# Mutational analysis of a minibinder against a Flavobacteriales protein

Target sequence: MPMRFSCFLGLLLLALTSCYKSKPTSLRVEVKTISGSAVSGASVKVKGVPPDNTGNNLLLIDYEEATNGDGIAFFNLDGVYQPGQSGVAIVEVKALKTGLAAEEIVELKEEIDNRVELVLQ

Starting binder sequence: DHYVYIYKNAYESYRQILQYILKKMIKKRPKKAKEYEKIFEKFSKELKETMKNKGPKAGKELFEKQFEIMRKLKKQ

The target was a carboxypeptidase regulatory-like domain-containing protein from Flavobacteriales, and the binder a helical miniprotein of 76 residues. The site spanned several strands and loops of the target. It combined nonpolar side chains (Val49, Pro50, Val88, Ile90, Ile105 and Val106) with acidic ones (Glu92, Glu103, Glu104 and Glu107) and the loop backbone of Ser86 and Gly87. The binder met this surface with its N-terminal loop and its first and third helices.

All structures and binding effects described here were computed, and experiments would be needed to confirm them. Each candidate was made from, and compared with, the best binder so far, termed the working design.

## F67M

F67M, in the binder's third helix, was predicted to be damaging. Phe67 had packed against target Ile90, Ile105, Val106 and Glu107, whereas methionine made no stable contact. The binder shifted, and its Tyr14 lost touch with target Val88. A broad, rigid ring probably covered this patch better than a flexible chain could.

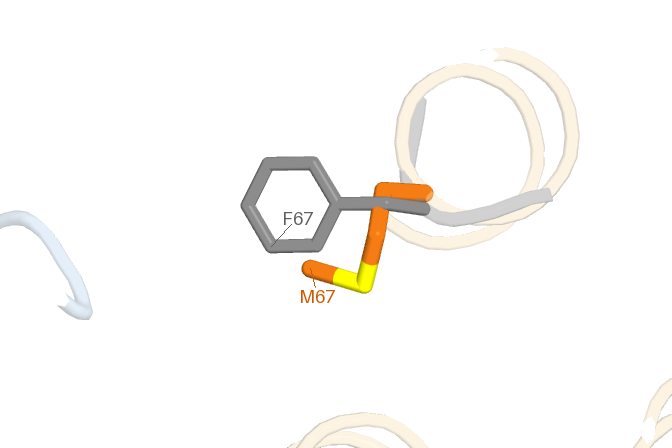
F67M with the old side chain in gray and the new in orange; target residues, blue in the close-ups, are here too distant to be drawn. Each close-up shows one of several predicted models, with close polar atoms joined by dashes; a bond that most other predictions lack is treated as absent in the text.

## Y14R

The Y14R candidate was predicted to bind more weakly. Tyr14, in the first helix, had rested on target Val88, but arginine only grazed target Glu107. The binder moved, and its Lys60 lost contact with target Gly87 and Val88. A charged group appeared to be a poor substitute for a ring lying against valine.

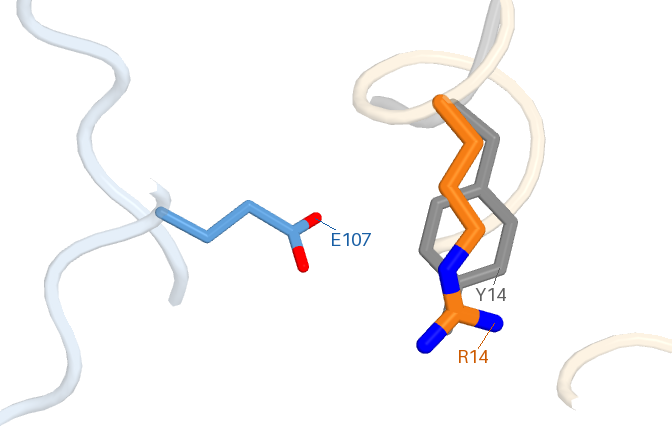
Y14R beside target Glu107.

## E64Y

E64Y was predicted to be tolerated, with little net change. Glu64, in the third helix, had packed on target Val88 and Glu107, placing two negative charges close together. Tyrosine kept the packing, removed the repulsion and hydrogen-bonded to Glu107. Losses elsewhere, including the contact between binder Phe67 and target Glu107, may have offset these gains. The mutation was not retained.

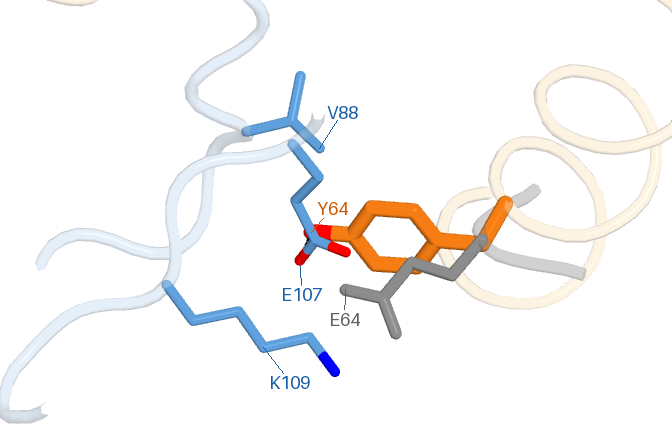
E64Y with target Val88, Glu107 and Lys109.

## H2Q and F67L

Together, H2Q and F67L were predicted to weaken binding. In the N-terminal loop, glutamine touched target Ile61 where histidine had touched target Leu60. Leu67 made none of the contacts of the phenylalanine, and the binder again shifted. The resemblance to F67M pointed to the missing ring, although H2Q was not tested alone.

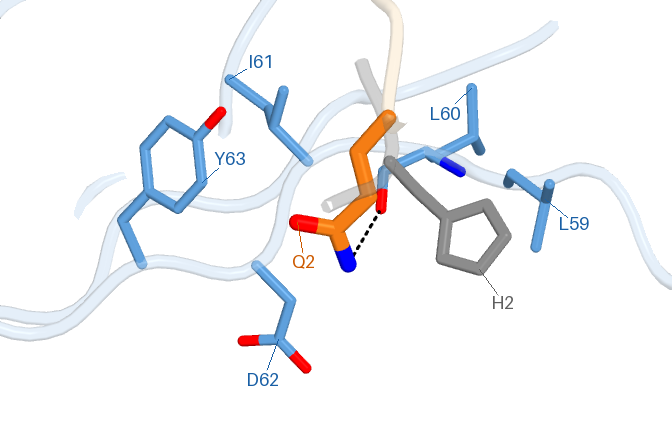
H2Q with target Leu59, Leu60, Ile61, Asp62 and Tyr63.

## I6L, I17M and F63M

The combination of I6L, I17M and F63M was predicted to be severely damaging, and no reliable complex emerged. Binder Ile6 had lain against target Tyr81, Gln85, Gly87 and Val88, Ile17 against Pro50 and Ile90, and Phe63 against Val88. All the replacements were hydrophobic, which suggested that shape also mattered, but no single mutation could be blamed.

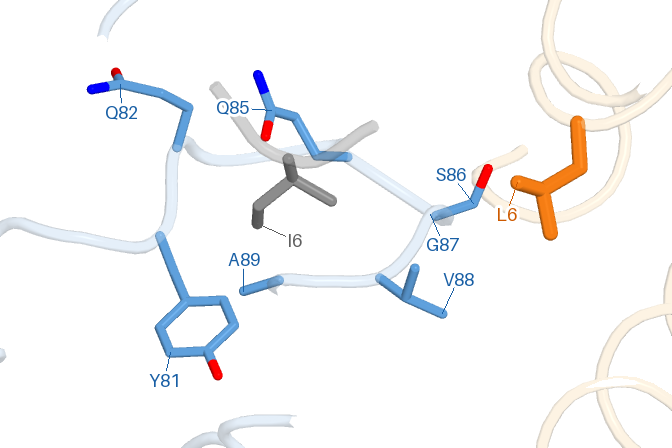
I6L with target Tyr81, Gln85, Gly87, Val88 and their neighbours.

## Y5I, I17L and R71V

Weaker binding was predicted for Y5I, I17L and R71V. Binder Ile5 packed on target Pro51 and Leu58 but lacked the backbone hydrogen bond that tyrosine had made with target Leu59. Leu17 kept its contact with target Ile90 and lost Pro50. In the third helix, Val71 could not replace arginine's salt bridge to target Glu104 and scarcely reached target Ile105. Any of these losses could have contributed.

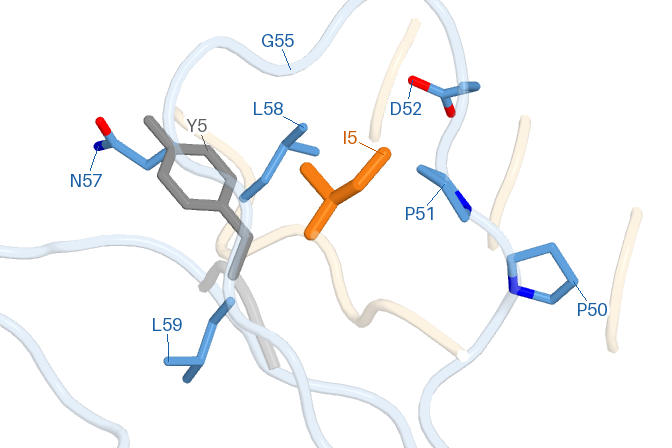
Y5I with target Pro50, Pro51, Leu58, Leu59 and nearby loop residues.

## K24I, K60N and R71K

The candidate carrying K24I, K60N and R71K was predicted to bind more weakly. Lys24, in the first helix, had formed salt bridges with target Glu92 and Glu103, which isoleucine could not do. The shorter Asn60 lost lysine's hydrogen bonds to the backbone of target Ser86 and Gly87. Lys71 kept the bridge to target Glu104 and added a hydrogen bond to the backbone of target Ile105, so the other two mutations seemed the likelier causes.

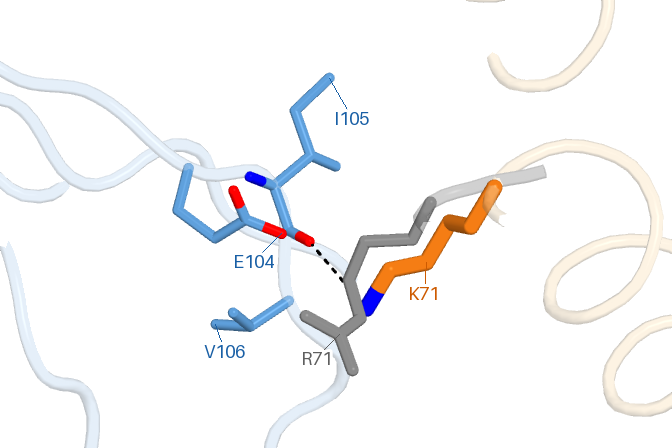
R71K with target Glu104, Ile105 and Val106.

## F67I and K75Y

F67I with K75Y was predicted to be highly damaging. The pair removed both the ring over target Ile90, Ile105 and Val106 and the salt bridge from binder Lys75 to target Glu104. The binder could not be placed with confidence, and the two effects could not be separated. None of the aliphatic replacements for Phe67 had matched it.

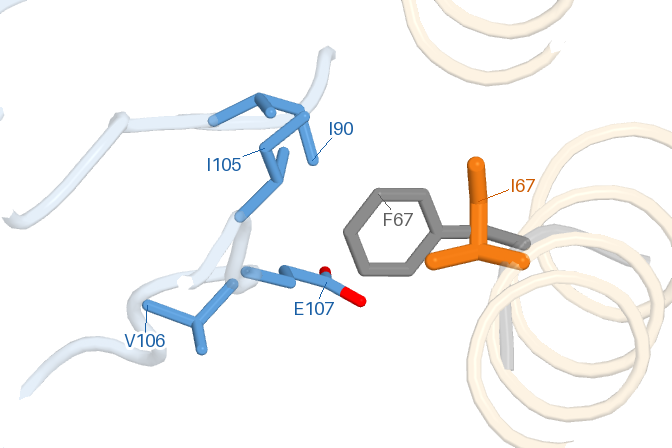
F67I with target Ile90, Ile105, Val106 and Glu107.

## Y7S and F63E

Much weaker binding was predicted for Y7S with F63E, and no dependable binding geometry was found. Binder Tyr7 had only brushed target Gly87 and Val88, while Phe63 had packed on Val88. Placing a carboxylate against that valine was plausibly costly, although the loss of the Tyr7 ring may also have mattered.

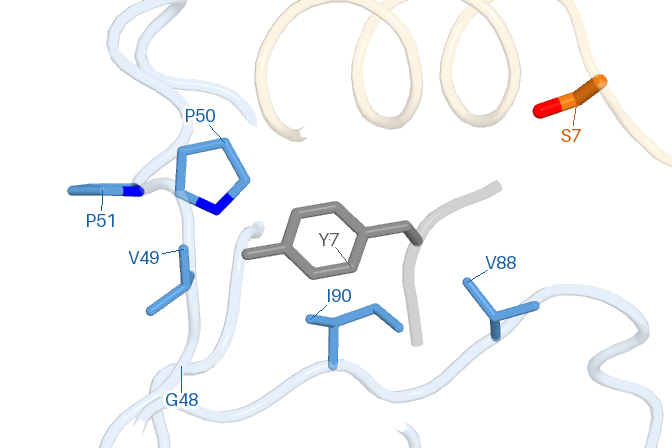
Y7S with target Gly48, Val49, Pro50, Pro51, Val88 and Ile90.

## K24P, K60Y and R71Q

K24P, K60Y and R71Q were jointly predicted to be very damaging, leaving the binder's position unresolved. They removed the positive charges paired with target Glu92, Glu103 and Glu104, along with the amine that bonded to the target's Ser86 and Gly87 backbone. Proline, which lacks a backbone amide hydrogen, may also have disrupted the first helix.

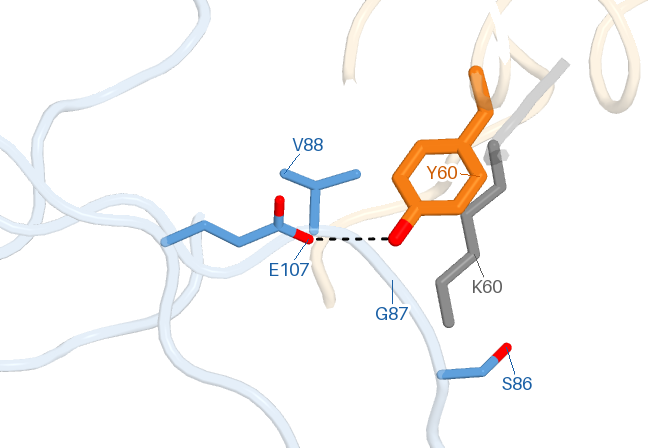
K60Y with target Ser86, Gly87, Val88 and Glu107.

## S13Y

S13Y was predicted to be advantageous. Ser13, in the first helix, had made no lasting contact, whereas tyrosine reached target Pro50. Aromatic rings pack well against proline, which may explain the gain. Binder Ile17 also picked up target Val49, although Lys60 lost its hydrogen bond to target Gly87. This candidate became the working design.

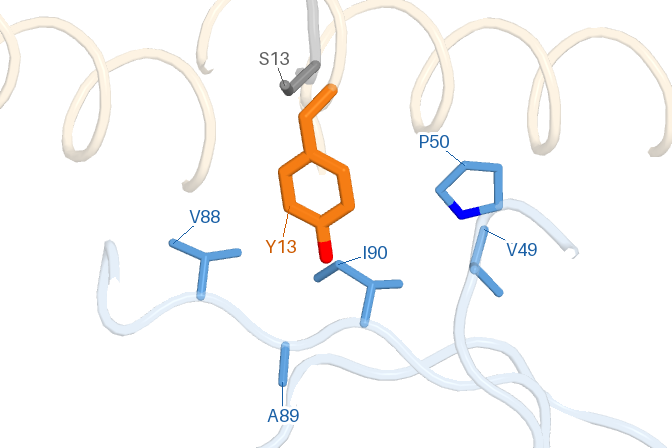
S13Y with target Val49, Pro50, Val88, Ala89 and Ile90.

## Y5M and F63V

The Y5M and F63V candidate was predicted to bind far more weakly and yielded no trustworthy complex. In the working design, Tyr5 now lay against target Asn57, and Phe63 against target Val88 and Ile90. Valine may have been too small to span that nonpolar pair, but its effect was not isolated from that of Y5M.

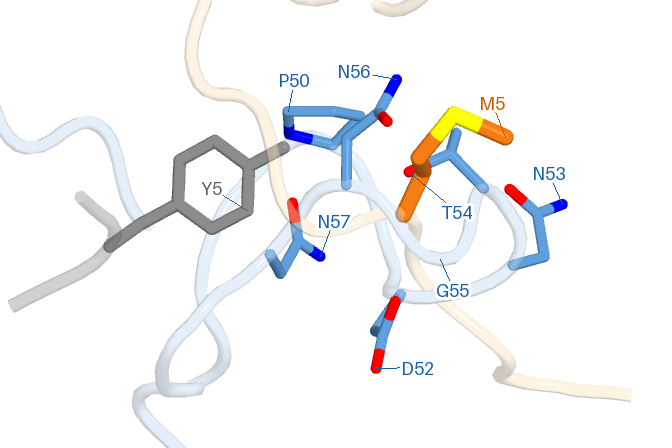
Y5M with target Pro50 and the loop from Asp52 to Asn57.

## Y5Q

Y5Q was predicted to be tolerated, leaving binding about the same. Glutamine gave up the packing on target Asn57 and made only glancing contact with target Asn56. The Tyr5 ring therefore seemed dispensable, which turned suspicion in the preceding candidate toward F63V. The working design kept its tyrosine.

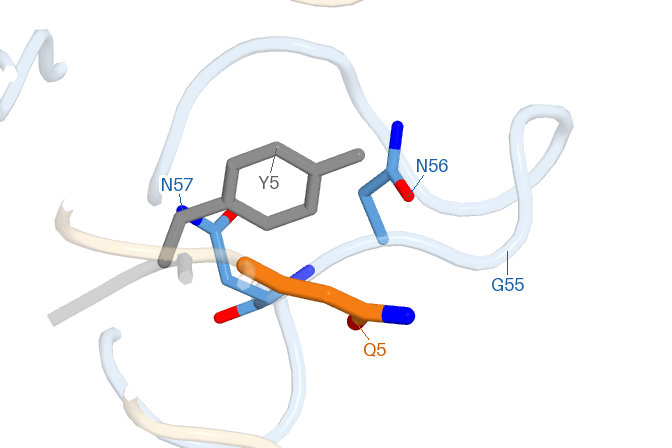
Y5Q with target Gly55, Asn56 and Asn57.

## Q19E, K31E and E64R

Tighter binding was predicted for Q19E, K31E and E64R. Binder positions 19 and 31 had no persistent target contact before or after mutation. At position 64, arginine turned the repulsion with target Glu107 into a salt bridge, and binder Lys74 gained packing on target Ile105. The charge reversal at position 64 was the most direct explanation, though it was not tested alone. All three mutations entered the working design.

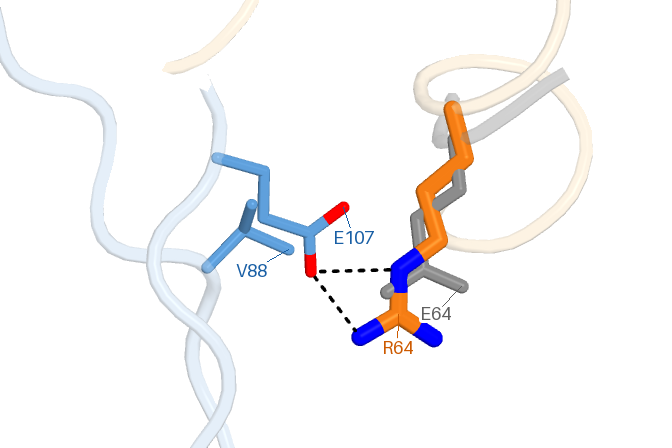
E64R with target Val88 and Glu107.

## A10Q, Y14R and E41D

A10Q, Y14R and E41D were predicted to be damaging in combination. Binder positions 10 and 41 made no stable contact in either form, while Arg14 lost the tyrosine's packing on target Val88. This agreed with the result for Y14R alone.

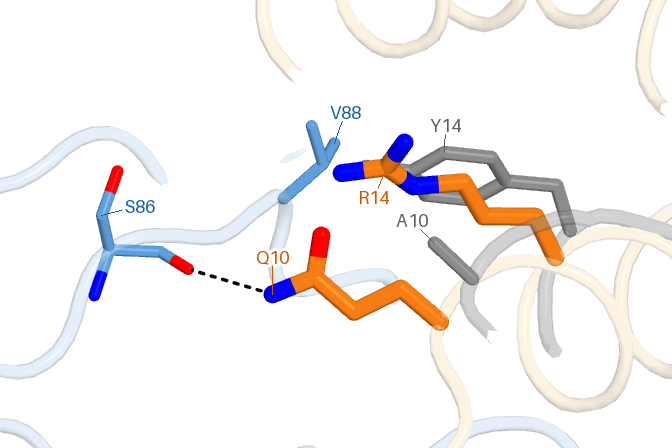
Y14R and A10Q with target Ser86 and Val88.

## Y5H

Little change in binding was predicted for Y5H. Tyr5, by now lying against target Gln85, gave way to a histidine with no regular partner. The binder shifted, and its Tyr13 gained contact with target Ser86. The changing partners of position 5 suggested a loosely held part of the loop. The mutation was not carried forward.

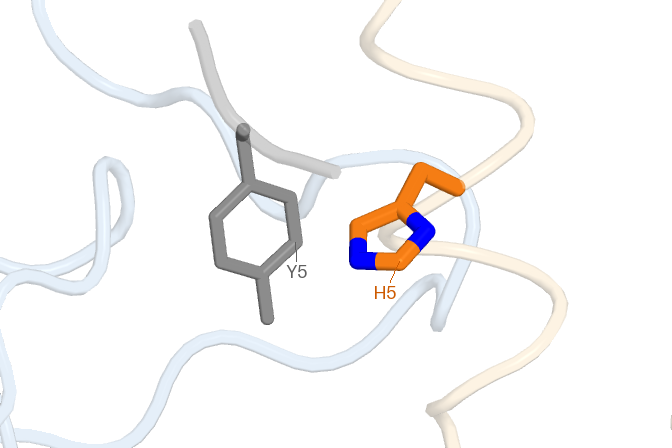
Y5H, with no target residue near enough to be drawn.

## Y13S and A33S

The candidate with Y13S and A33S was predicted to bind more tightly. Restoring Ser13 removed the contact with target Pro50, and position 33, in the second helix, stayed out of contact. Binder Tyr7, however, gained packing on target Ile61 and a backbone hydrogen bond with target Gly87. The smaller residue at position 13 may have let the loop settle differently, but the contacts did not explain why tyrosine had helped earlier and could now be spared. Both mutations were kept in the working design.

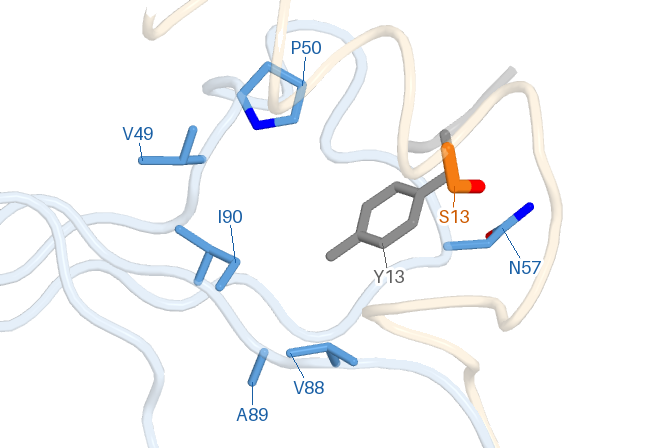
Y13S with target Val49, Pro50, Asn57, Val88, Ala89 and Ile90.

## A10Q and Y14R

On this background, A10Q with Y14R was predicted to be severely damaging. Gln10 again made no stable contact, and Arg14 lost the packing on target Val88. The binder also shifted, stripping its Tyr7 of contacts with target Ile61, Gly87 and Ala89. That additional loss may explain why the penalty was larger than before.

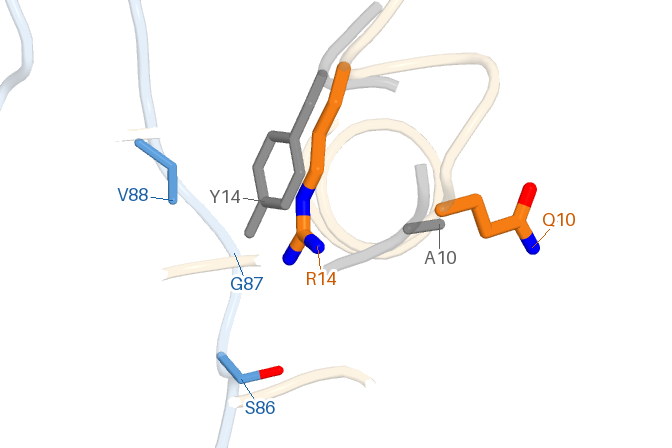
Y14R and A10Q with target Ser86, Gly87 and Val88.

## The final design

The best design overall carried Q19E, K31E, A33S and E64R, with position 13 returned to serine. It was predicted to bind far more tightly than the starting binder, through a confidently modelled interface.

Final binder sequence: DHYVYIYKNAYESYRQILEYILKKMIKKRPEKSKEYEKIFEKFSKELKETMKNKGPKAGKELFRKQFEIMRKLKKQ

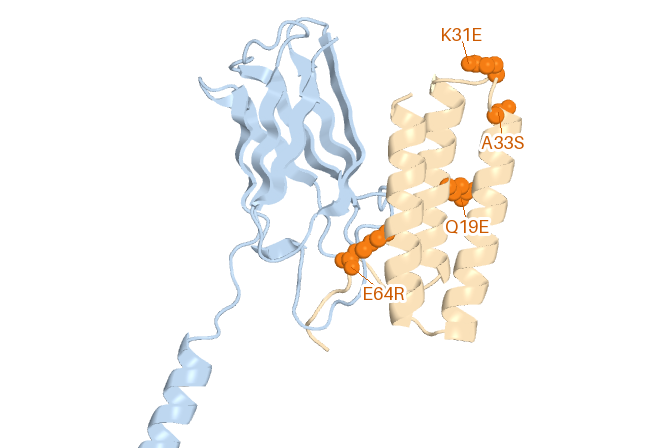
The final complex, with the target in pale blue, the binder in pale orange and side chains that differ from the start as orange spheres.

## What the target asks of a binder

The predictions favored a nonpolar core built on aromatic side chains. Binder Phe67 covered target Ile90, Ile105 and Val106, Tyr14 lay on Val88, and Phe63 spanned Val88 and Ile90. Single mutations supported the first two, whereas the evidence for Phe63 came only from combinations. Binder Ile17, Tyr20 and Ile21 extended the core over target Val49, Ile90 and Ile105, with Tyr20 also hydrogen-bonding to Glu92. In the final model, binder Tyr7 bonded to the target backbone at Val49, Gly87 and Ile90.

Around this core, the predictions favored long, positively charged side chains. Binder Lys24 paired with target Glu92 and Glu103, Arg64 with Glu107, and Arg71 and Lys75 with Glu104, while Lys60 reached the backbone of Ser86. Position 5 accepted glutamine or histidine, and the preference at position 13 appeared to depend on the rest of the design.

The changes to avoid, on this computed evidence, were aliphatic replacements for Phe67 and arginine at position 14. Combinations that replaced Phe63 or removed the positive charges facing the target's glutamates were also consistently predicted to weaken binding.